Changing a minibinder against CcmA, one residue at a time

The target was the cell shape determination protein CcmA from Spirochaetaceae.

Target sequence: MFTFKDNLKIKGEYFGSIESGGTLYIDDTAHFEGDINVRCTVIAGNIIGDIIAAEKIEIIGNSVIKGNLKAPIIKIADGVQIEGRCHMIHNADTVDIFTTTVSQLKKSVSIV

Starting binder sequence: NEEIEEYDGVTVEIEAKGASPEVREEAKKMAKQLKEIALKNNIKKVTIETNIGGVDFRFTLRQ

The two are predicted to dock like this:
């Protein structure tokens, strides 16, 4: 598990998982294999694995993505190839960690 | 400025300008994370660019 705070850009080959509350940039030269769990990500390179973003996934250039994408906003440029499922979260509040926690508390109170 | 972290078959070059000792220690921790991941997953070459404490860093890993 690789973690970072604000922004990180990857160039070349990376195998493994990344977790952050920040923004991950995958360079157009990059080949990434593993799972991504970040706040935002901009992908210009190739990925094998699942991508979860709390706010936004943006895929540009001639990227080839093999795996599942999950985020409230998924923006895909012309020419990108995706082999997998895209799960856009229709309610941005369900992706907000604070909002999700409040919803869980309300459900608990409702059971009483 | 350029700094090379010790290798066990893995070299991480760290490039930055004007990093304080505290920021340089955070960069060394990140380089150690990168080494551990590269050894576990057999990563031969990767470059990571990031900002630590307001300083831009480039890490180049080779094994």

All structures and outcomes here were computed rather than measured, so every statement about binding is a prediction drawn from a modeled interface.

The first mutant, Q33F in the binder's first helix, ranked far worse than the starting design. Q33 had rested against target F2 and hydrogen bonded to the backbone of target T3. With phenylalanine there, no reliable bound arrangement emerged. An aromatic ring cannot make that bond and is bulkier than glutamine, and either difference may have mattered.

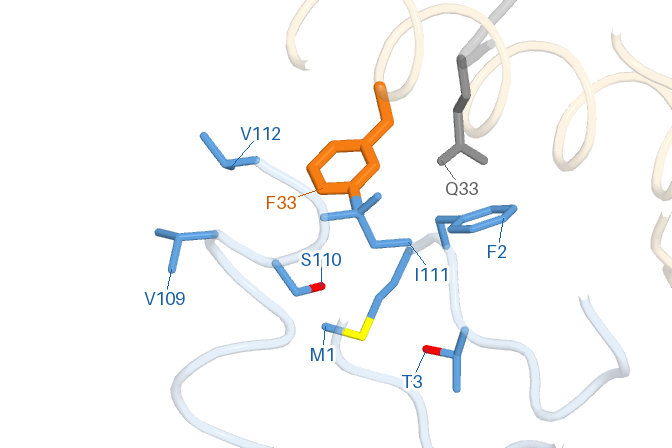
Q33F near target M1, F2 and T3, with the old side chain in gray, the new one in orange and target residues in blue. These views use one predicted model apiece and draw its polar contacts as dashes; some don't hold up in repeat predictions, and the text doesn't count them.

D56P, in the binder's fourth strand, ranked better than the start and became the current lead. Neither aspartate nor proline kept up any contact with the target, so the contacts do not explain the gain. Proline removes a charge and restricts the backbone, which may have acted indirectly through the binder's own shape.

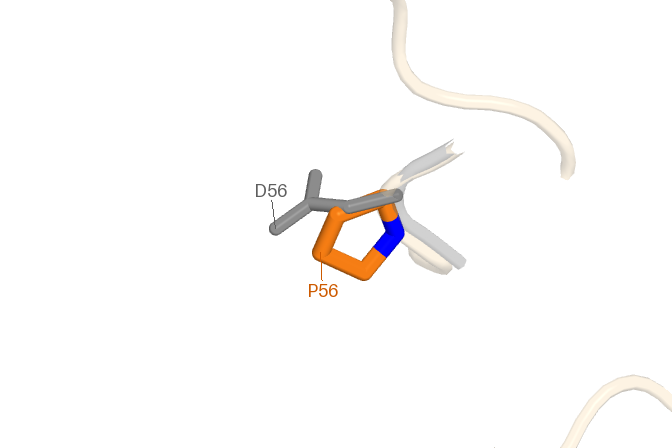
D56P, with no target residue close enough to be drawn.

V46L, in the binder's third strand, was expected to reduce affinity sharply and was dropped. Valine had lain against target E13, whereas leucine lay against target Y14. Some contacts formed nearby, but binder I48 lost touch with target F2, and binder Q33 lost its hydrogen bonds to target T3. The longer side chain may have shifted how the binder sat.

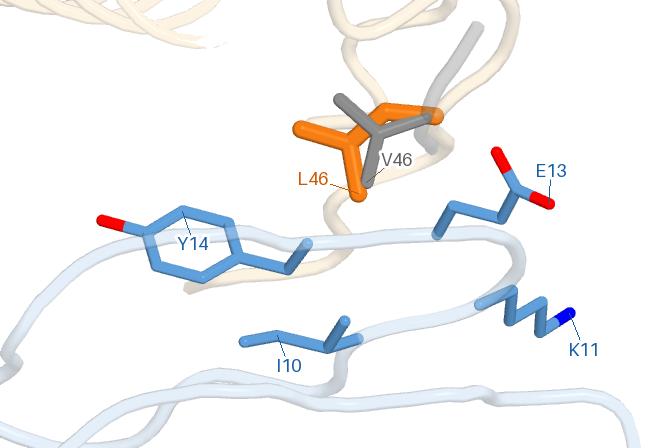
V46L beside target I10, K11, E13 and Y14.

Changing the binder's third strand with E49Q gave a mutant that ranked worse than the current lead. Glutamate had packed against target K11 and formed a salt bridge with it, while its backbone paired with that of target K9. Glutamine kept the backbone pairing but offered K11 only a hydrogen bond. Since the side chains are similar in size, the missing negative charge was the likely cost.

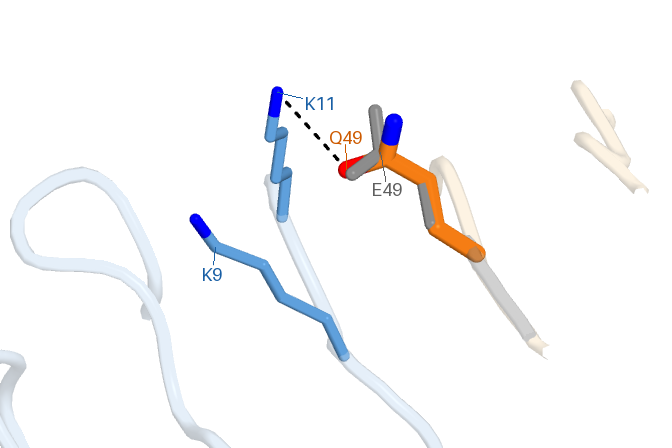
E49Q with target K9 and K11.

The mutant carrying I48W, also in the third strand, ranked far worse. Isoleucine had nestled against target F2 and L8, a hydrophobic patch suited to an aliphatic side chain. The tryptophan mutant could not be placed on the target with confidence. Its large, rigid rings probably needed more room than this patch offered.

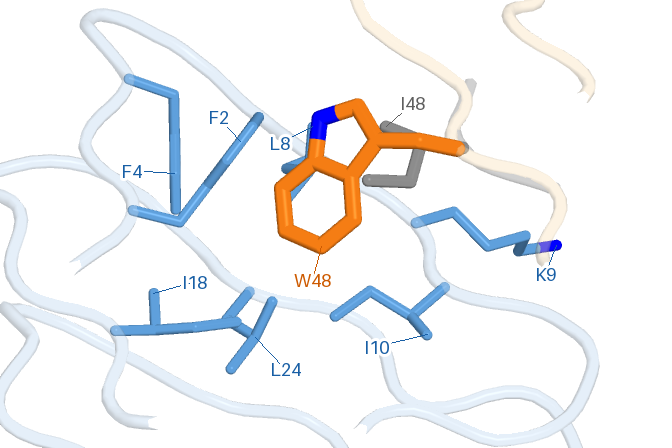
I48W laid onto the earlier design's pose, among target F2, F4, L8 and I10.

A large drop in affinity was expected from I37W, in the binder's first helix. In the current lead, I37 touched target M1, F2 and Y14, linking the start of the target chain to a strand residue through nonpolar contact. No convincing complex was found with tryptophan, which suggests that the space between the helix and these residues was too tight for it.

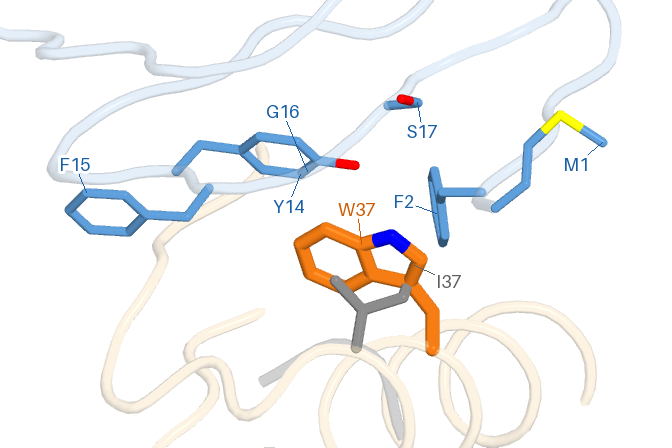
I37W near target M1, F2, Y14 and F15.

E49R ranked far below the current lead. It replaced the binder glutamate that formed the salt bridge to target K11 with a positively charged arginine, and the mutant had no dependable binding pose. Turning an attraction into a likely repulsion would account for a greater penalty than the neutral glutamine had brought.

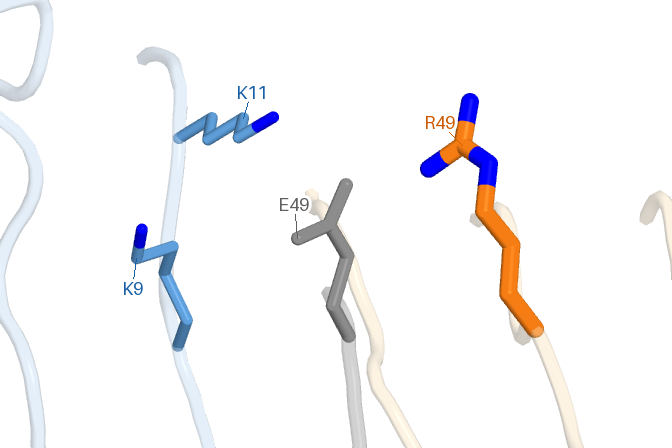
E49R laid onto the earlier design's pose, next to target K9 and K11.

I48L was expected to enhance affinity, and it joined D56P in the current lead. Leucine kept isoleucine's contacts with target F2 and L8 and also reached target I10. Along the same strand, binder K45 gained a backbone pairing with target E13, and binder N51 a backbone hydrogen bond to target N7. Leucine matches isoleucine in size but branches farther from the backbone, so shape probably made the difference.

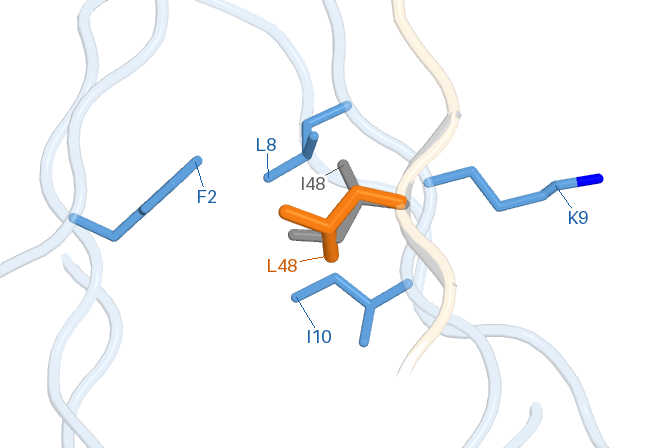
I48L against target F2, L8 and I10.

With T47P in the binder's third strand, the design ranked far worse. T47 had been hydrogen bonded to target K11, backbone to backbone, as part of the pairing between binder and target strands. The proline mutant yielded no trustworthy pose. Proline lacks the amide hydrogen used in such pairing and fits poorly in an extended strand, so it probably disrupted this seam.

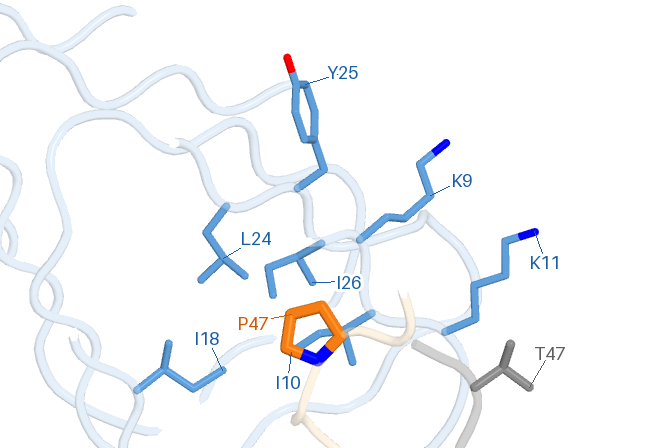
T47P laid onto the earlier design's pose, near target K9, I10 and K11.

N41V, at the end of the binder's first helix, was expected to reduce affinity greatly. Asparagine had both leaned on target F15 and hydrogen bonded to its backbone. With valine, the placement of the binder became uncertain. Valine has no polar group for that bond, and its branching close to the backbone is also unfavorable in a helix.

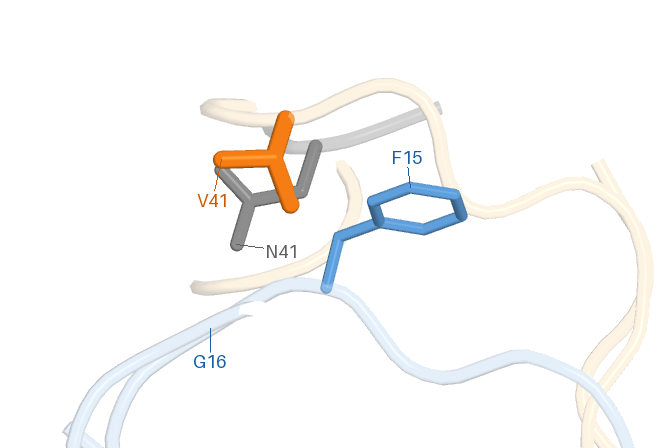
N41V beside target F15 and G16.

The E49A mutant ranked far worse. Alanine preserved the backbone pairing with target K9 but could not form the salt bridge to target K11, and binder Q33 lost its bond to the target T3 backbone. Binder R58 no longer sat close to the like charge of K11, yet that relief did not rescue the mutant. Strand pairing alone appeared insufficient at position 49.

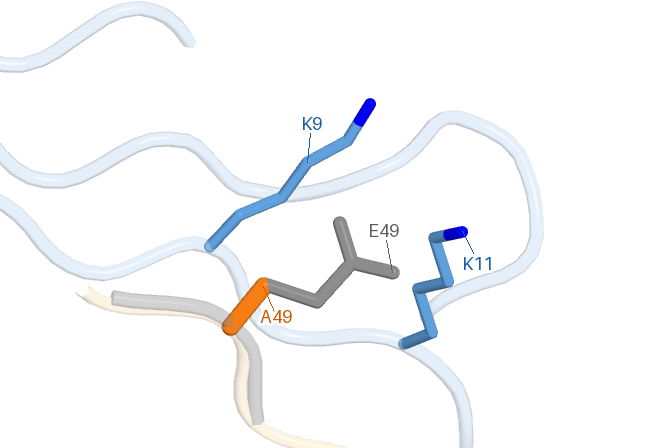
E49A with target K9 and K11.

Shortening a binder loop residue with I43V brought a steep fall in expected affinity. Isoleucine had covered the aromatic target residues Y14 and F15, and the valine mutant gave no credible complex. Valine is just one carbon smaller, so the result suggests that the full reach of isoleucine mattered here.

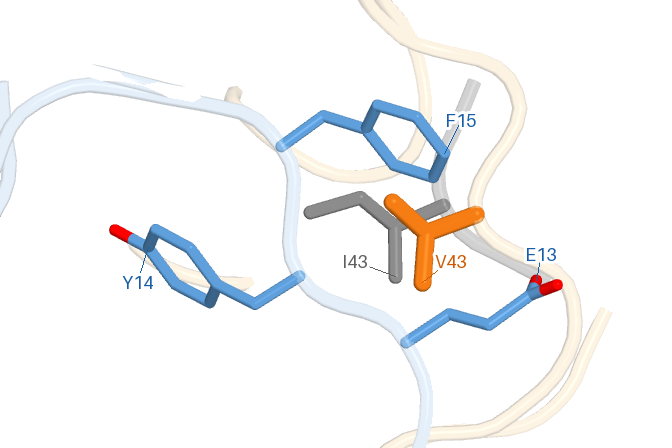
I43V near target E13, Y14 and F15.

K35A, in the binder's first helix, ranked better and was carried forward with D56P and I48L. Neither lysine nor alanine had a lasting contact with the target. Elsewhere, binder Q33 lost a hydrogen bond to target T3, binder I37 lost contact with target Y14, and binder K45 lost its pairing with target E13. The contacts therefore do not explain the gain, although alanine's preference for helices may have helped.

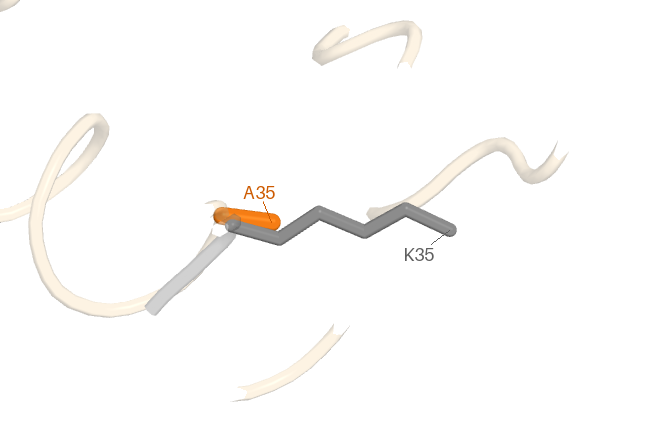
K35A, with no target residue near enough to be shown.

V46E was expected to reduce affinity by a wide margin. In the current lead, binder V46 packed against target E13 and Y14, but with glutamate no well-defined pose was obtained. The change put a negative charge near that of E13 and replaced a compact nonpolar group beside the tyrosine ring, both plausible reasons for a poor fit.

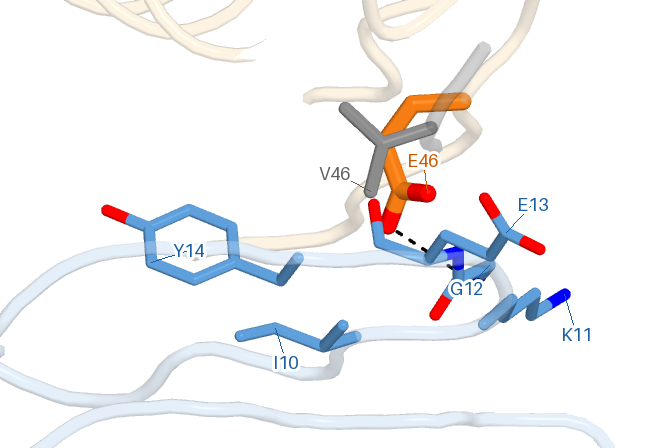
V46E among target I10, K11, G12, E13 and Y14.

V46L was then made in the current lead, which had acquired I48L and K35A since that change was first tried, and it ranked far worse. Leucine kept target Y14 but gave up target E13. Binder I37 and T47 gained packing, while binder L48 lost target F2, and binder Q33 and N51 lost hydrogen bonds to target T3 and N7. Similar losses in both backgrounds suggest that valine's short, strand-favoring shape helped keep the binder seated.

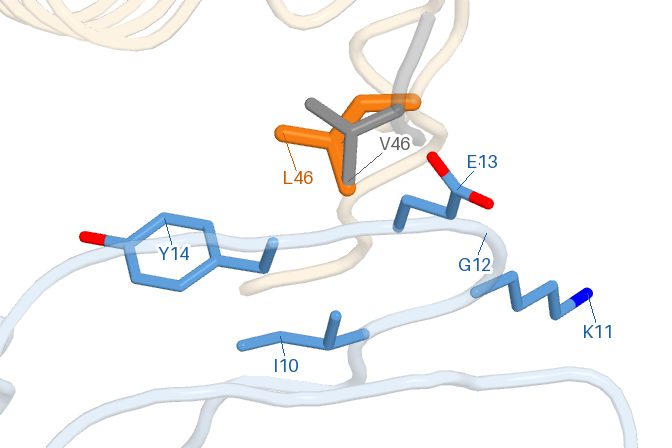
V46L beside target I10, K11, G12, E13 and Y14.

E49D ranked far worse than the current lead. Aspartate kept the negative charge and the backbone pairing with target K9, but it made no salt bridge to target K11. Binder Q33 also lost its bond to the target T3 backbone. Aspartate is one carbon shorter than glutamate, so the position seemed to need length as well as charge.

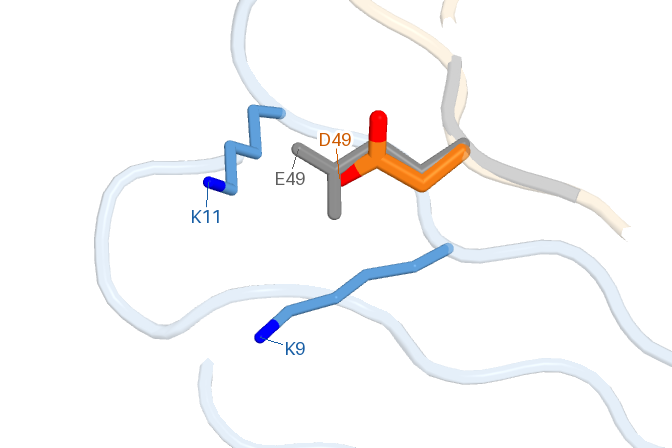
E49D with target K9 and K11.

For N41F, affinity was expected to fall. Phenylalanine packed on target F15 and extended to target G16, but it lacked asparagine's hydrogen bond to the F15 backbone. Binder Q33 lost its bond to the target T3 backbone too. The extra packing apparently did not replace the polar contact, which fits the earlier result with valine at this position.

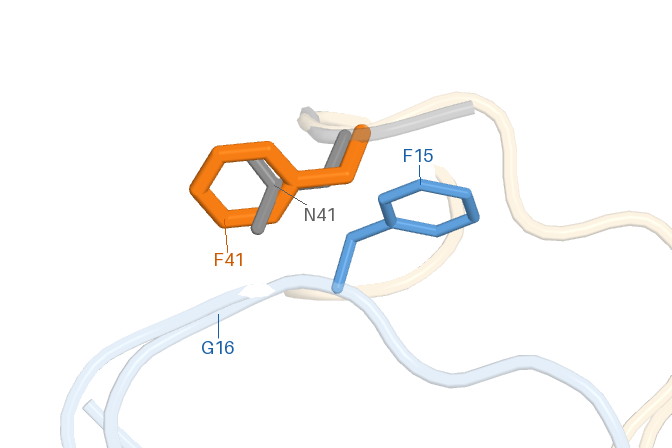
N41F against target F15 and G16.

I37V ranked better and became the current lead. In the preceding lead, binder I37 had packed only on target F2, whereas valine touched both F2 and Y14. Binder Q33 also regained a hydrogen bond to target T3. A smaller side chain may have let the helix settle closer to the target, consistent with the poor outcome for bulky tryptophan here.

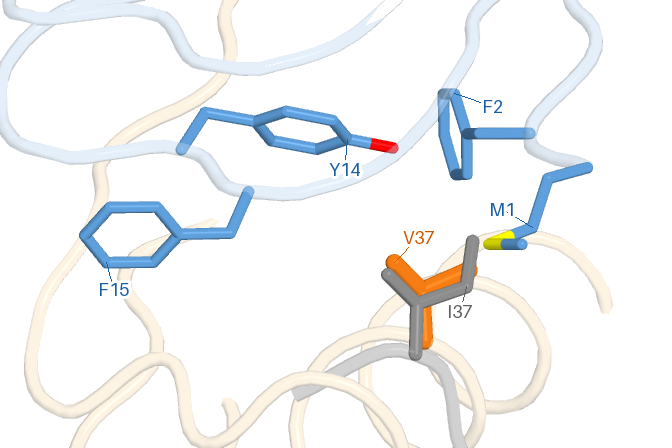
I37V near target M1, F2, Y14 and F15.

The best design overall carried K35A, I37V, I48L and D56P. It ranked far better than the start, and its interface was predicted with confidence.

Final binder sequence: NEEIEEYDGVTVEIEAKGASPEVREEAKKMAKQLAEVALKNNIKKVTLETNIGGVPFRFTLRQ

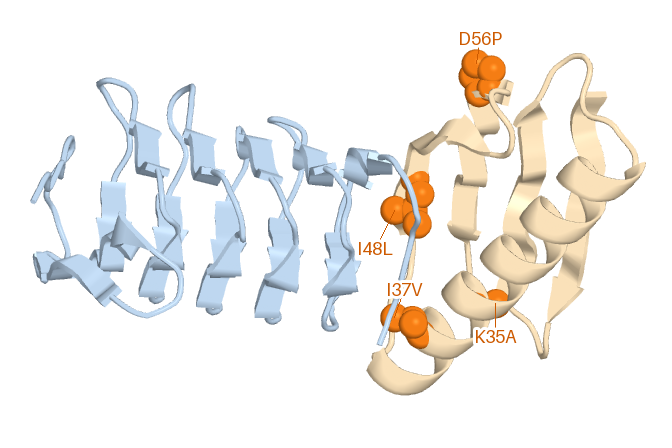
The whole final complex, with the target in pale blue, the binder in pale orange and the side chains that differ from the start as orange spheres.

Against this target, the predictions favor a binder strand that pairs with the target strand running from N7 to F15. Binder T47 and E49 supplied backbone bonds to target K11 and K9, so proline is best avoided in that stretch. Glutamate was preferred at binder position 49, where it had the charge and reach for target K11. Neutral, shorter and positive replacements all ranked worse.

The predictions also favor closely sized aliphatic side chains over the target's hydrophobic residues. On the binder, that meant leucine at 48 for target F2, L8 and I10, valine at 37 for target F2 and Y14, valine at 46 for target E13 and Y14, and isoleucine at 43 for target Y14 and F15. The changes to avoid were tryptophan at 37 or 48, leucine or glutamate at 46, and valine at 43.

At the edges of the interface, the predictions favor side-chain amides that can both pack and bond to the target backbone, with binder Q33 meeting target F2 and T3 and binder N41 meeting target F15. Every nonpolar replacement tried at these positions ranked worse. Binder M30, T50 and N51 also contacted the target but were never varied, so their preferences remain unknown. Alanine at 35 and proline at 56 were favored without steady target contact, which makes positions away from the interface worth exploring too.